Nanobody variants against a Paenibacillus PilZ domain-containing protein

Target, a PilZ domain-containing protein from Paenibacillus: MLQERQHQITVSIRVMKIGELNIHGKSHSVTPLELLPSGLVFLCPWEIPIHTNVILGYEIDDNVDHILLSGRIESRGLFYGRQLYHTEFYTDGDKKTRIVGMLNRMMFGHNDSNKISLYN

Starting nanobody (VHH): QLQLVESGGGLVQAGGSMRLSCAASGTGNPYYWGWHRQAPGKQRELVALISIVRTYYDDSVKGRFTISRDNTKNTVYLQMNSLKVEDTAVYYCAAALGIKSGGGYWGQGTQVTVSS

Modelled complex:
Amino acid sequence: MLQERQHQITVSIRVMKIGELNIHGKSHSVTPLELLPSGLVFLCPWEIPIHTNVILGYEIDDNVDHILLSGRIESRGLFYGRQLYHTEFYTDGDKKTRIVGMLNRMMFGHNDSNKISLYN
Amino acid sequence: QLQLVESGGGLVQAGGSMRLSCAASGTGNPYYWGWHRQAPGKQRELVALISIVRTYYDDSVKGRFTISRDNTKNTVYLQMNSLKVEDTAVYYCAAALGIKSGGGYWGQGTQVTVSS
């Protein structure tokens, strides 16, 4: 049986900088809880150092667009024993527009039958 | 399945204020609410978005518009202050159950007309 494809937003992160130290971190898939043009909230199984300036690279994909951007960690907390991160993007007008496009597709996909039928 | 109904639109003078409301009925609790607008001959654009954690505003309305939600009434609001003629559009309410859910829901739209 053929699985139906659905629009889903996936997120991978990597550490790019800690303080003044540039890092070529490994990319890791994370669980996004919230995406806005301004930033991301996600769950991650490990502790990222937050007592220094940490810059993350993000890869955000929804099978229509694929966005690479970076940002800083605003805070870390716990969510049912897992590490929860609130982050802020370094965005420009183009990346803001593209994130809005992803959110629109996520929110309005069933009302856009032409695009839905084209992707299945 | 949600049904969204907007209310509160109409005619207002530039510099004035207006509040839009959108109530959801049916099953599900939206994680995201949004207000979009469409001016004649233009594409529909996101005006404001509210999640459980954060709000977002388009730069053209930041500082003038405020999105809020009342989860007990399953309702979202858009308070529009310092209205400009360029804010004239049909305003649409939208809701989505979460970032991983398939799709969202639209209202039918309400006209906002700002006269000089």
């Amino acid at each position: 049986m053929l699985q139906e494809r659905q629009h889903q937003i996936t997120v991978s992160i990597r550490v790019m900088k800690i303080g003044e130290l540039n890092i070529h971190g490994k990319s890791h898939s994370v669980t996004p809880l919230e995406l806005l043009p301004s930033g991301l909230v996600f769950l991650c199984p490990w502790e990222i150092p937050i007592h220094t300036n940490v810059i993350l690279g993000y890869e955000i994909d929804d099978n229509v667009d694929h966005i690479l951007l970076s940002g800083r960690i605003e805070s870390r907390g716990l969510f049912y024993g897992r590490q929860l991160y609130h982050t802020e993007f370094y965005t420009d007008g183009d990346k803001k527009t593209r994130i809005v496009g992803m959110l629109n597709r996520m929110m309005f996909g069933h009302n856009d039958s032409n695009k839905i039928s084209l992707y299945n | 399945q949600l049904q969204l109904v907007e209310s509160g639109g109409g005619l207002v003078q530039a510099g004035g204020s207006m509040r839009l409301s959108c109530a959801a009925s049916g099953t599900g609790n939206p994680y995201y609410w949004g207000w979009h607008r469409q001016a004649p001959g233009k594409q529909r654009e996101l005006v404001a978005l509210i999640s459980i954690v954060r709000t977002y505003y388009d730069d053209s309305v930041k500082g003038r518009f405020t999105i809020s939600r009342d989860n007990t009434k399953n309702t979202v609001y858009l308070q529009m202050n310092s209205l400009k003629v360029e804010d004239t559009a049909v305003y649409y309410c939208a809701a989505a159950l979460g970032i991983k859910s398939g799709g969202g829901y639209w209202g039918q739209g309400t006209q906002v007309t700002v006269s000089s």

The target site combines a strand spanning T31 to L36, neighbouring strands carrying E74 and T87, and a helix displaying V100, N104, M106, M107 and F108. Both chains are numbered sequentially, without an antibody scheme, and residues belong to the binder unless marked as the target's. Every structure here is a prediction, and every binding outcome is computed rather than measured.

Each candidate applies one or more swaps to the parent sequence, meaning the best design so far, and replaces it only by outperforming it.

1. Problem: What does I99L in CDR3 do? Solution: The candidate performs about the same in silico, so I99 stays. Isoleucine touches target I9, P32 and L35, whereas leucine touches target P32 through L35 and M106. This largely hydrophobic patch apparently accepts either shape.

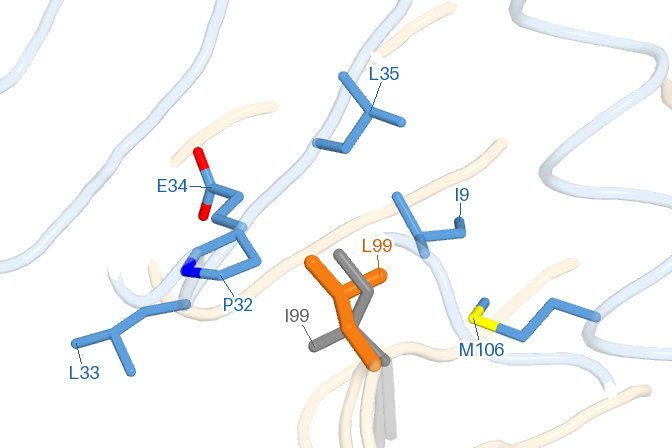
I99L is shown with the old side chain gray, the new one orange, and target residues including I9, P32 and L35 blue. These views use one predicted model apiece and draw its polar contacts as dashes; some don't hold up in repeat predictions, and the text doesn't count them.

2. Problem: How does Y31L in CDR1 fare? Solution: It underperforms in silico and is dropped. Tyrosine lies against target E34 and hydrogen-bonds to it. Leucine cannot make that side-chain bond, a possible cost, although the candidate has no reliable pose to confirm it.

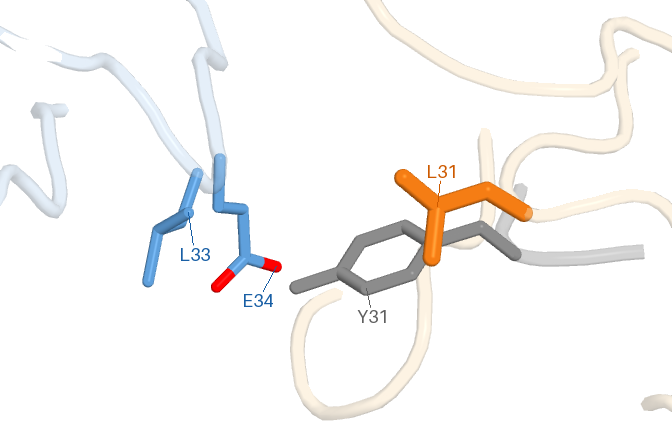
Y31L appears beside target L33 and E34.

3. Problem: What follows from Y32L+G102M, in CDR1 and CDR3? Solution: Binding is less likely, by the model, and the parent sequence stands. Y32 hydrogen-bonds to the backbone of target L35 and rests on target M106, while G102 only grazes the target. The new arrangement is uncertain, and either swap could be responsible.

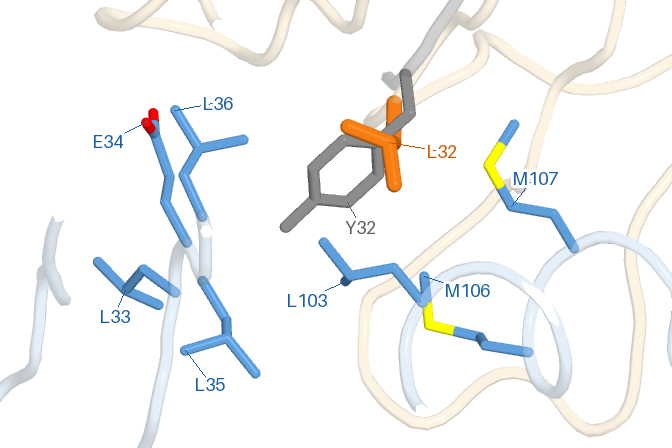
Y32L is drawn with target L35, L36 and M106.

4. Problem: How does Y32I+I99E compare? Solution: A far weaker binder is expected, and neither swap is kept. No dependable pose emerges. Plausibly, losing tyrosine's bond to target L35 compounds the cost of putting a charge where I99 meets nonpolar side chains.

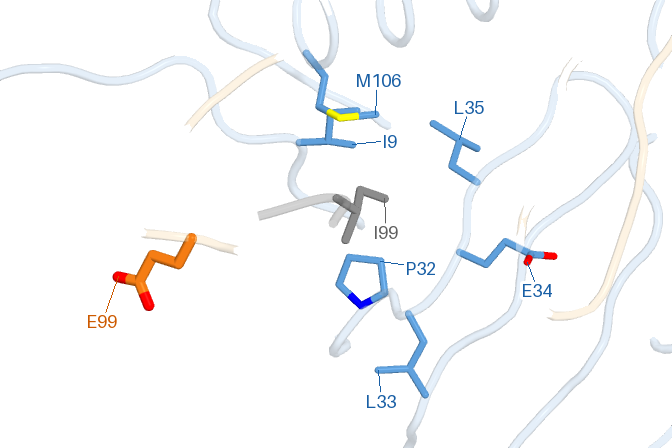
I99E is overlaid on the parent pose near target I9, P32 and L35.

5. Problem: What about Y32I+A96F? Solution: This pair underperforms in silico and is set aside. In the parent sequence, the small A96 of CDR3 sits against target M107. Phenylalanine might crowd that spot while isoleucine forfeits the Y32 hydrogen bond, but the model cannot place the candidate reliably.

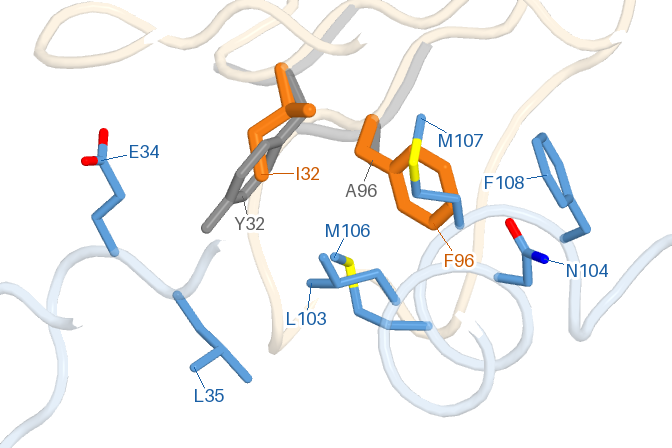
Y32I+A96F is overlaid on the parent pose near target L35, M106 and M107.

6. Problem: Where does Y31A+G103D rank? Solution: It is less likely to bind, by the model, and is discarded. Alanine removes the group that bonds to target E34. Aspartate adds charge to CDR3 where glycine shares a backbone hydrogen bond with target M106. With the pose unresolved, neither effect can be confirmed.

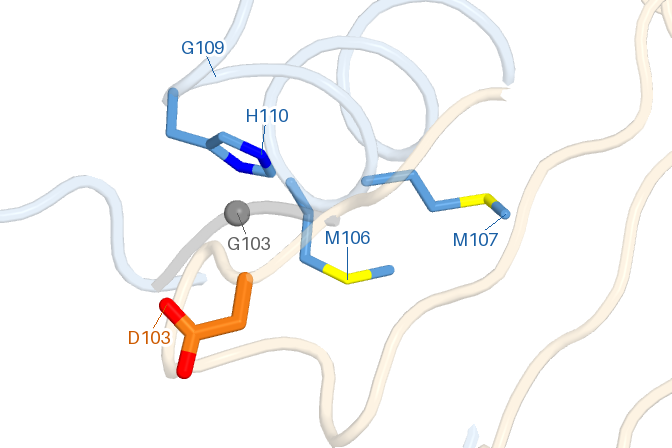
G103D is overlaid on the parent pose beside target M106 and M107.

7. Problem: What does G103N do alone? Solution: It outperforms in silico and becomes the parent sequence. Asparagine only brushes target M106 and M107, and the backbone bond to target M106 passes to G102. Framework R44 gains contact with target Y119, while H36 leaves target F108. The benefit may come from this rearrangement more than from the amide itself.

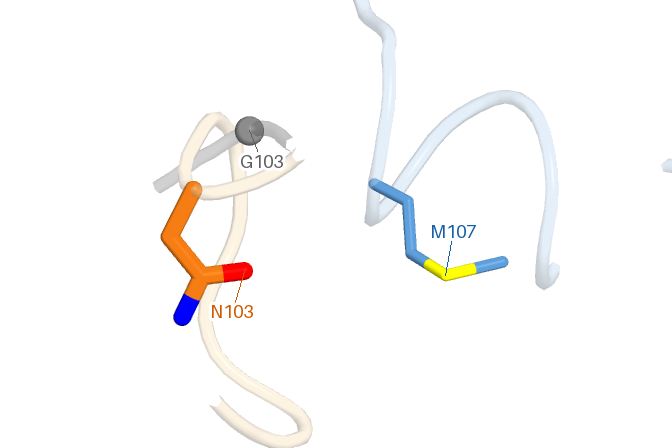
G103N appears near target M107, with the old binder laid onto the new pose.

8. Problem: How does Y31V+S101I perform? Solution: The model expects a weaker binder, so both swaps are dropped. In CDR3, serine touches target H7, and isoleucine also reaches target Q8, D62, M106 and G109. However, valine loses tyrosine's hold on target E34, and A96 parts from target M107. Such losses may outweigh the added contact.

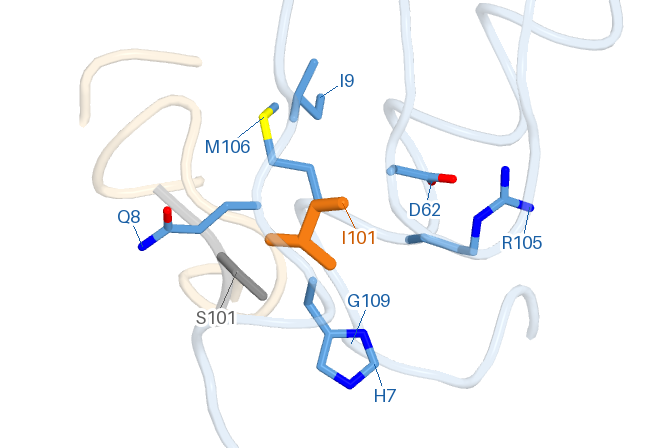
S101I is shown among target H7, Q8, D62 and M106.

9. Problem: What is the effect of G104A in CDR3? Solution: The candidate underperforms in silico, leaving G104 in place. Alanine keeps the backbone bond to target M107 and adds contact with target M107 and F108. Yet G102 loses its bond to target M106 and R44 leaves target Y119, suggesting that the methyl group shifts this version of the loop.

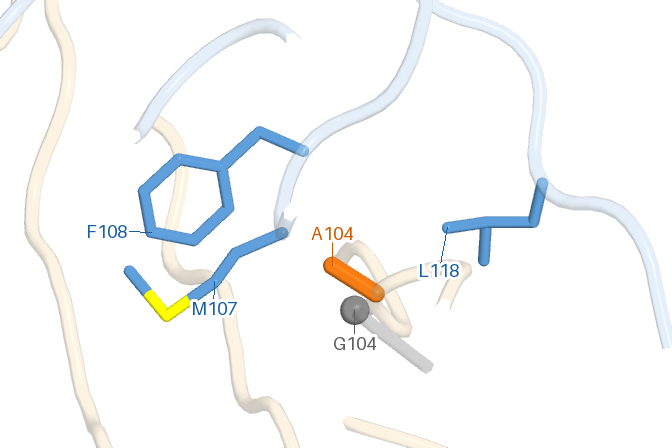
G104A is drawn beside target M107, F108 and L118.

10. Problem: What comes of W33M+S101I? Solution: Binding is more likely, by the model, and both swaps carry forward. Position 33 in CDR1 makes no consistent contact either way. I101 extends serine's contact with target H7 to target R5 and Q8, I99 reaches target M106, and D59 forms a salt bridge with target K96. Broader CDR3 contact may help, but an indirect contribution from M33 cannot be excluded.

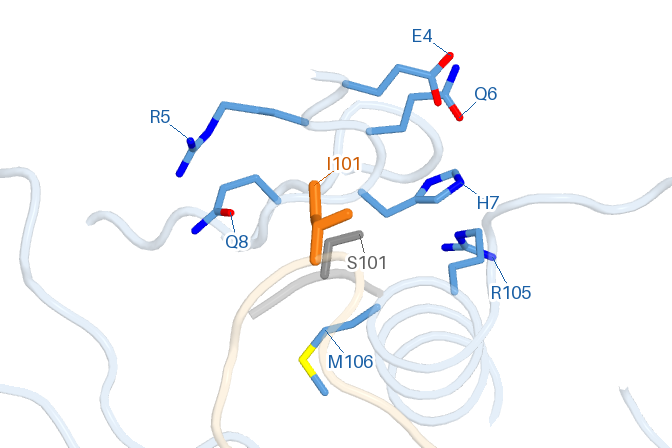
S101I appears with target R5, H7 and Q8.

11. Problem: How does Y32S+A96T+I99L+I101S fare? Solution: It underperforms heavily in silico and is rejected, with no trustworthy pose. All four original residues touch the target. Since I99L alone is about neutral in the starting design, suspicion falls on the two small serines or on crowding by threonine at target M107.

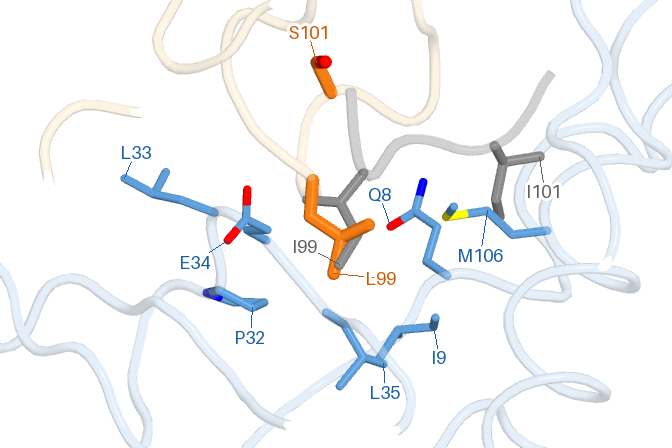
I99L+I101S is shown near target Q8, I9, P32 and L35.

12. Problem: What does K100S+Y105F in CDR3 change? Solution: Weaker binding is predicted, and the parent sequence stays. K100 skims target Q8 and M106, while serine skims target I9. Phenylalanine loses tyrosine's faint touch on target F108. These marginal contacts do not explain the result.

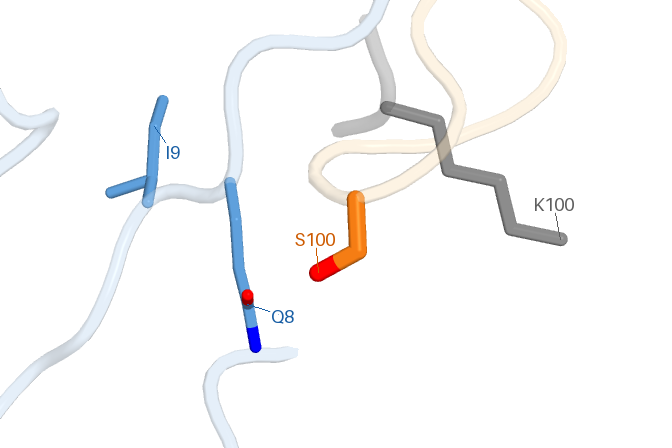
K100S is drawn with target Q8 and I9.

13. Problem: Where does L49I+T55D in CDR2 rank? Solution: This candidate outperforms in silico and takes over as the parent sequence. Isoleucine keeps leucine's contact with target L36 but loses target M107. Aspartate lightly touches target L36 and S38, where threonine has no regular partner. The D59 salt bridge to target K96 also disappears, so the contacts leave the gain unexplained.

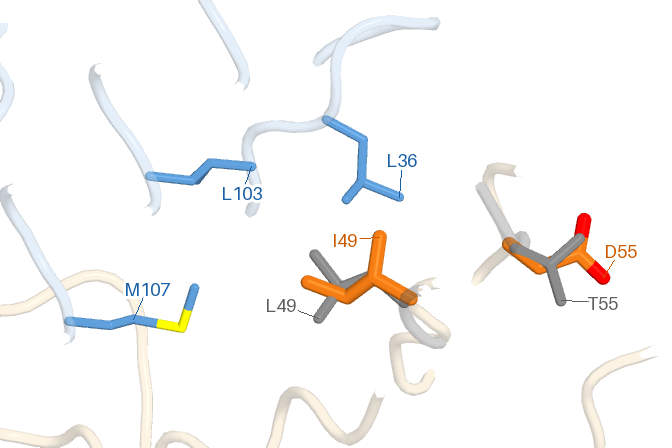
L49I+T55D appears with target L36, L103 and M107.

14. Problem: What results from Y31V+I49L+N103G+G104A? Solution: A stronger binder is expected, and all four swaps are adopted. Valine touches target E34 without tyrosine's hydrogen bond, and the I52 backbone now bonds to that glutamate, although R54 loses a salt bridge to it. L49 regains target M107, and G103 recovers its backbone bond to target M106. A104 keeps the bond to target M107 and, with H36, nestles against that residue. Y31V and G104A both appear in earlier losing candidates, so their effects probably depend on the surrounding sequence.

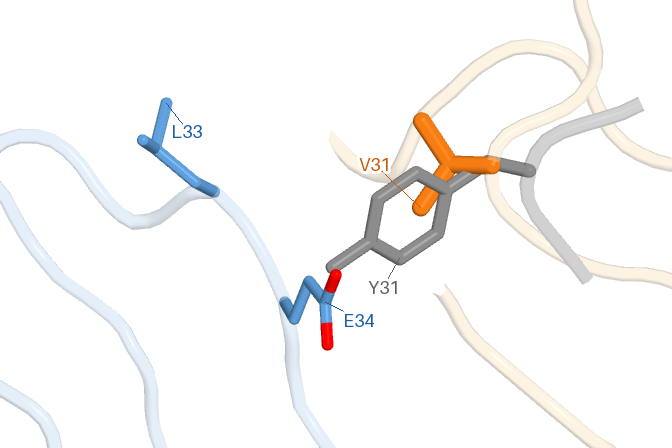
Y31V is shown beside target L33 and E34.

15. Problem: How does Y32W+I52T+I99L+G102S compare? Solution: It is far less likely to bind, by the model, and is dropped. Tryptophan is bulkier than tyrosine and lacks the hydroxyl for bonding to target L35, while threonine offers less surface than I52 presents to target E34. Without a credible pose, neither these nor the CDR3 swaps can be singled out.

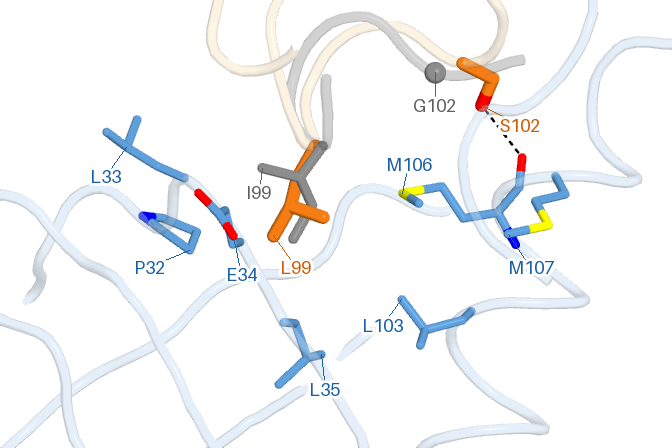
I99L+G102S is drawn near target P32, L35 and M106.

16. Problem: What about Y32S+V53D? Solution: Much weaker binding is expected, so the parent sequence remains. Serine removes the ring lying against target L36 and M106. Aspartate replaces a CDR2 contact with target H86 and might be repelled by nearby target glutamates, though the candidate's placement is uncertain.

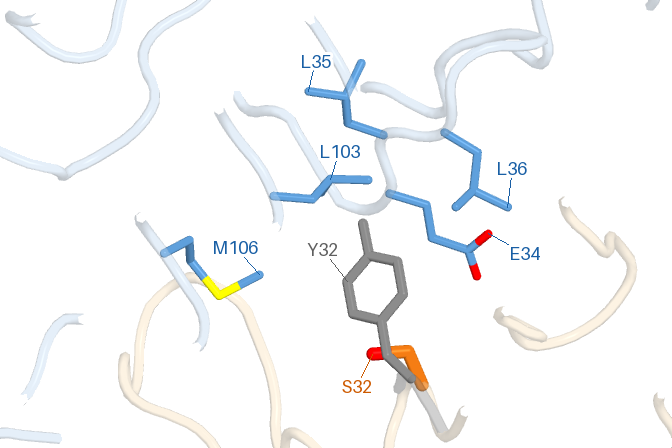
Y32S is overlaid on the parent pose near target L35, L36 and M106.

17. Problem: How does S51E+G103F perform? Solution: In silico it underperforms by a wide margin and is not kept. S51 in CDR2 hydrogen-bonds to target E34, so glutamate would probably bring like charges together. Phenylalanine may also disturb the backbone pairing with target M106. No firm pose distinguishes these explanations.

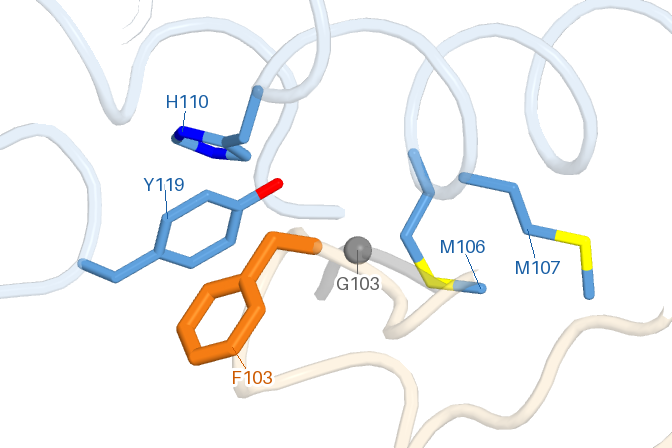
G103F appears with target M106, M107, H110 and Y119.

18. Problem: What follows from Y32T+G103R? Solution: By the model, binding is much less likely, and the pair is discarded. The nanobody sits differently, with threonine touching target L118 and arginine finding no lasting partner. Losing the hydrogen bonds to target L35 and M106 may undermine the original arrangement.

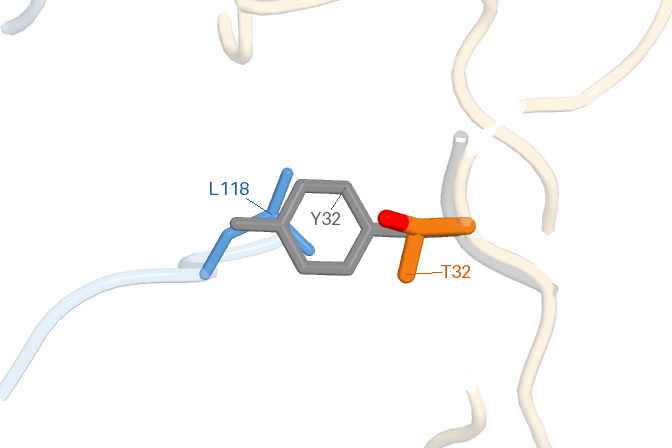
Y32T is shown near target L118, with the old binder laid onto the new pose.

The best design overall is candidate 14, which differs from the start by Y31V+W33M+T55D+S101I+G104A. It far outperforms the start in silico, and its interface is predicted with confidence.

Final sequence: QLQLVESGGGLVQAGGSMRLSCAASGTGNPVYMGWHRQAPGKQRELVALISIVRDYYDDSVKGRFTISRDNTKNTVYLQMNSLKVEDTAVYYCAAALGIKIGGAYWGQGTQVTVSS

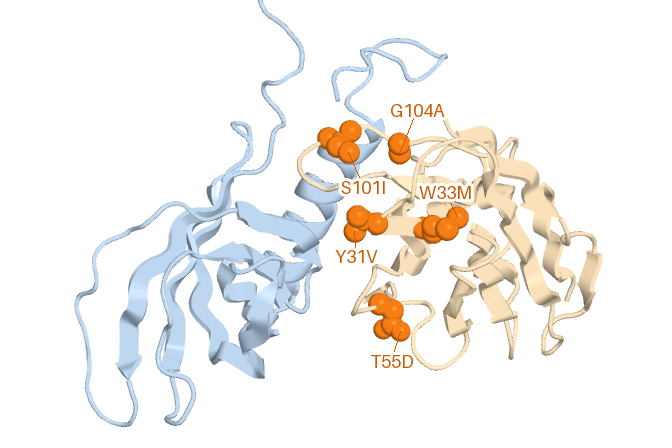
The final complex has the target pale blue, the binder pale orange, and side chains that differ from the start as orange spheres.

The predictions favor a binder that holds the target's strand and helix together. Tyrosine at 32 spans both, bonding to the backbone of target L35 and touching target L36 and M106. Every candidate replacing it underperforms, although none changes it alone. Around target E34, the favored arrangement is a small hydrogen-bonding S51, a backbone bond from I52, and either tyrosine at 31 or, in the final context, valine. Nearby, positively charged R54 pairs with target E74.

Along the target's helix, the preferred design supplies hydrophobic or aromatic surface from L46, L49, Y56 and W106, with H36 bonding to target N104. Small residues at 103 and 104 allow backbone pairing with target M106 and M107, and the best choice at each seems to depend on context. Position 99 suits isoleucine or leucine.

The predictions argue against replacing Y32 and, on evidence from combined swaps only, against acidic residues at 51, 53 or 99, bulk at 96, and charged or aromatic residues at 103. Extra contact at one position does not reliably improve a design, so each swap is best judged together with what shifts around it.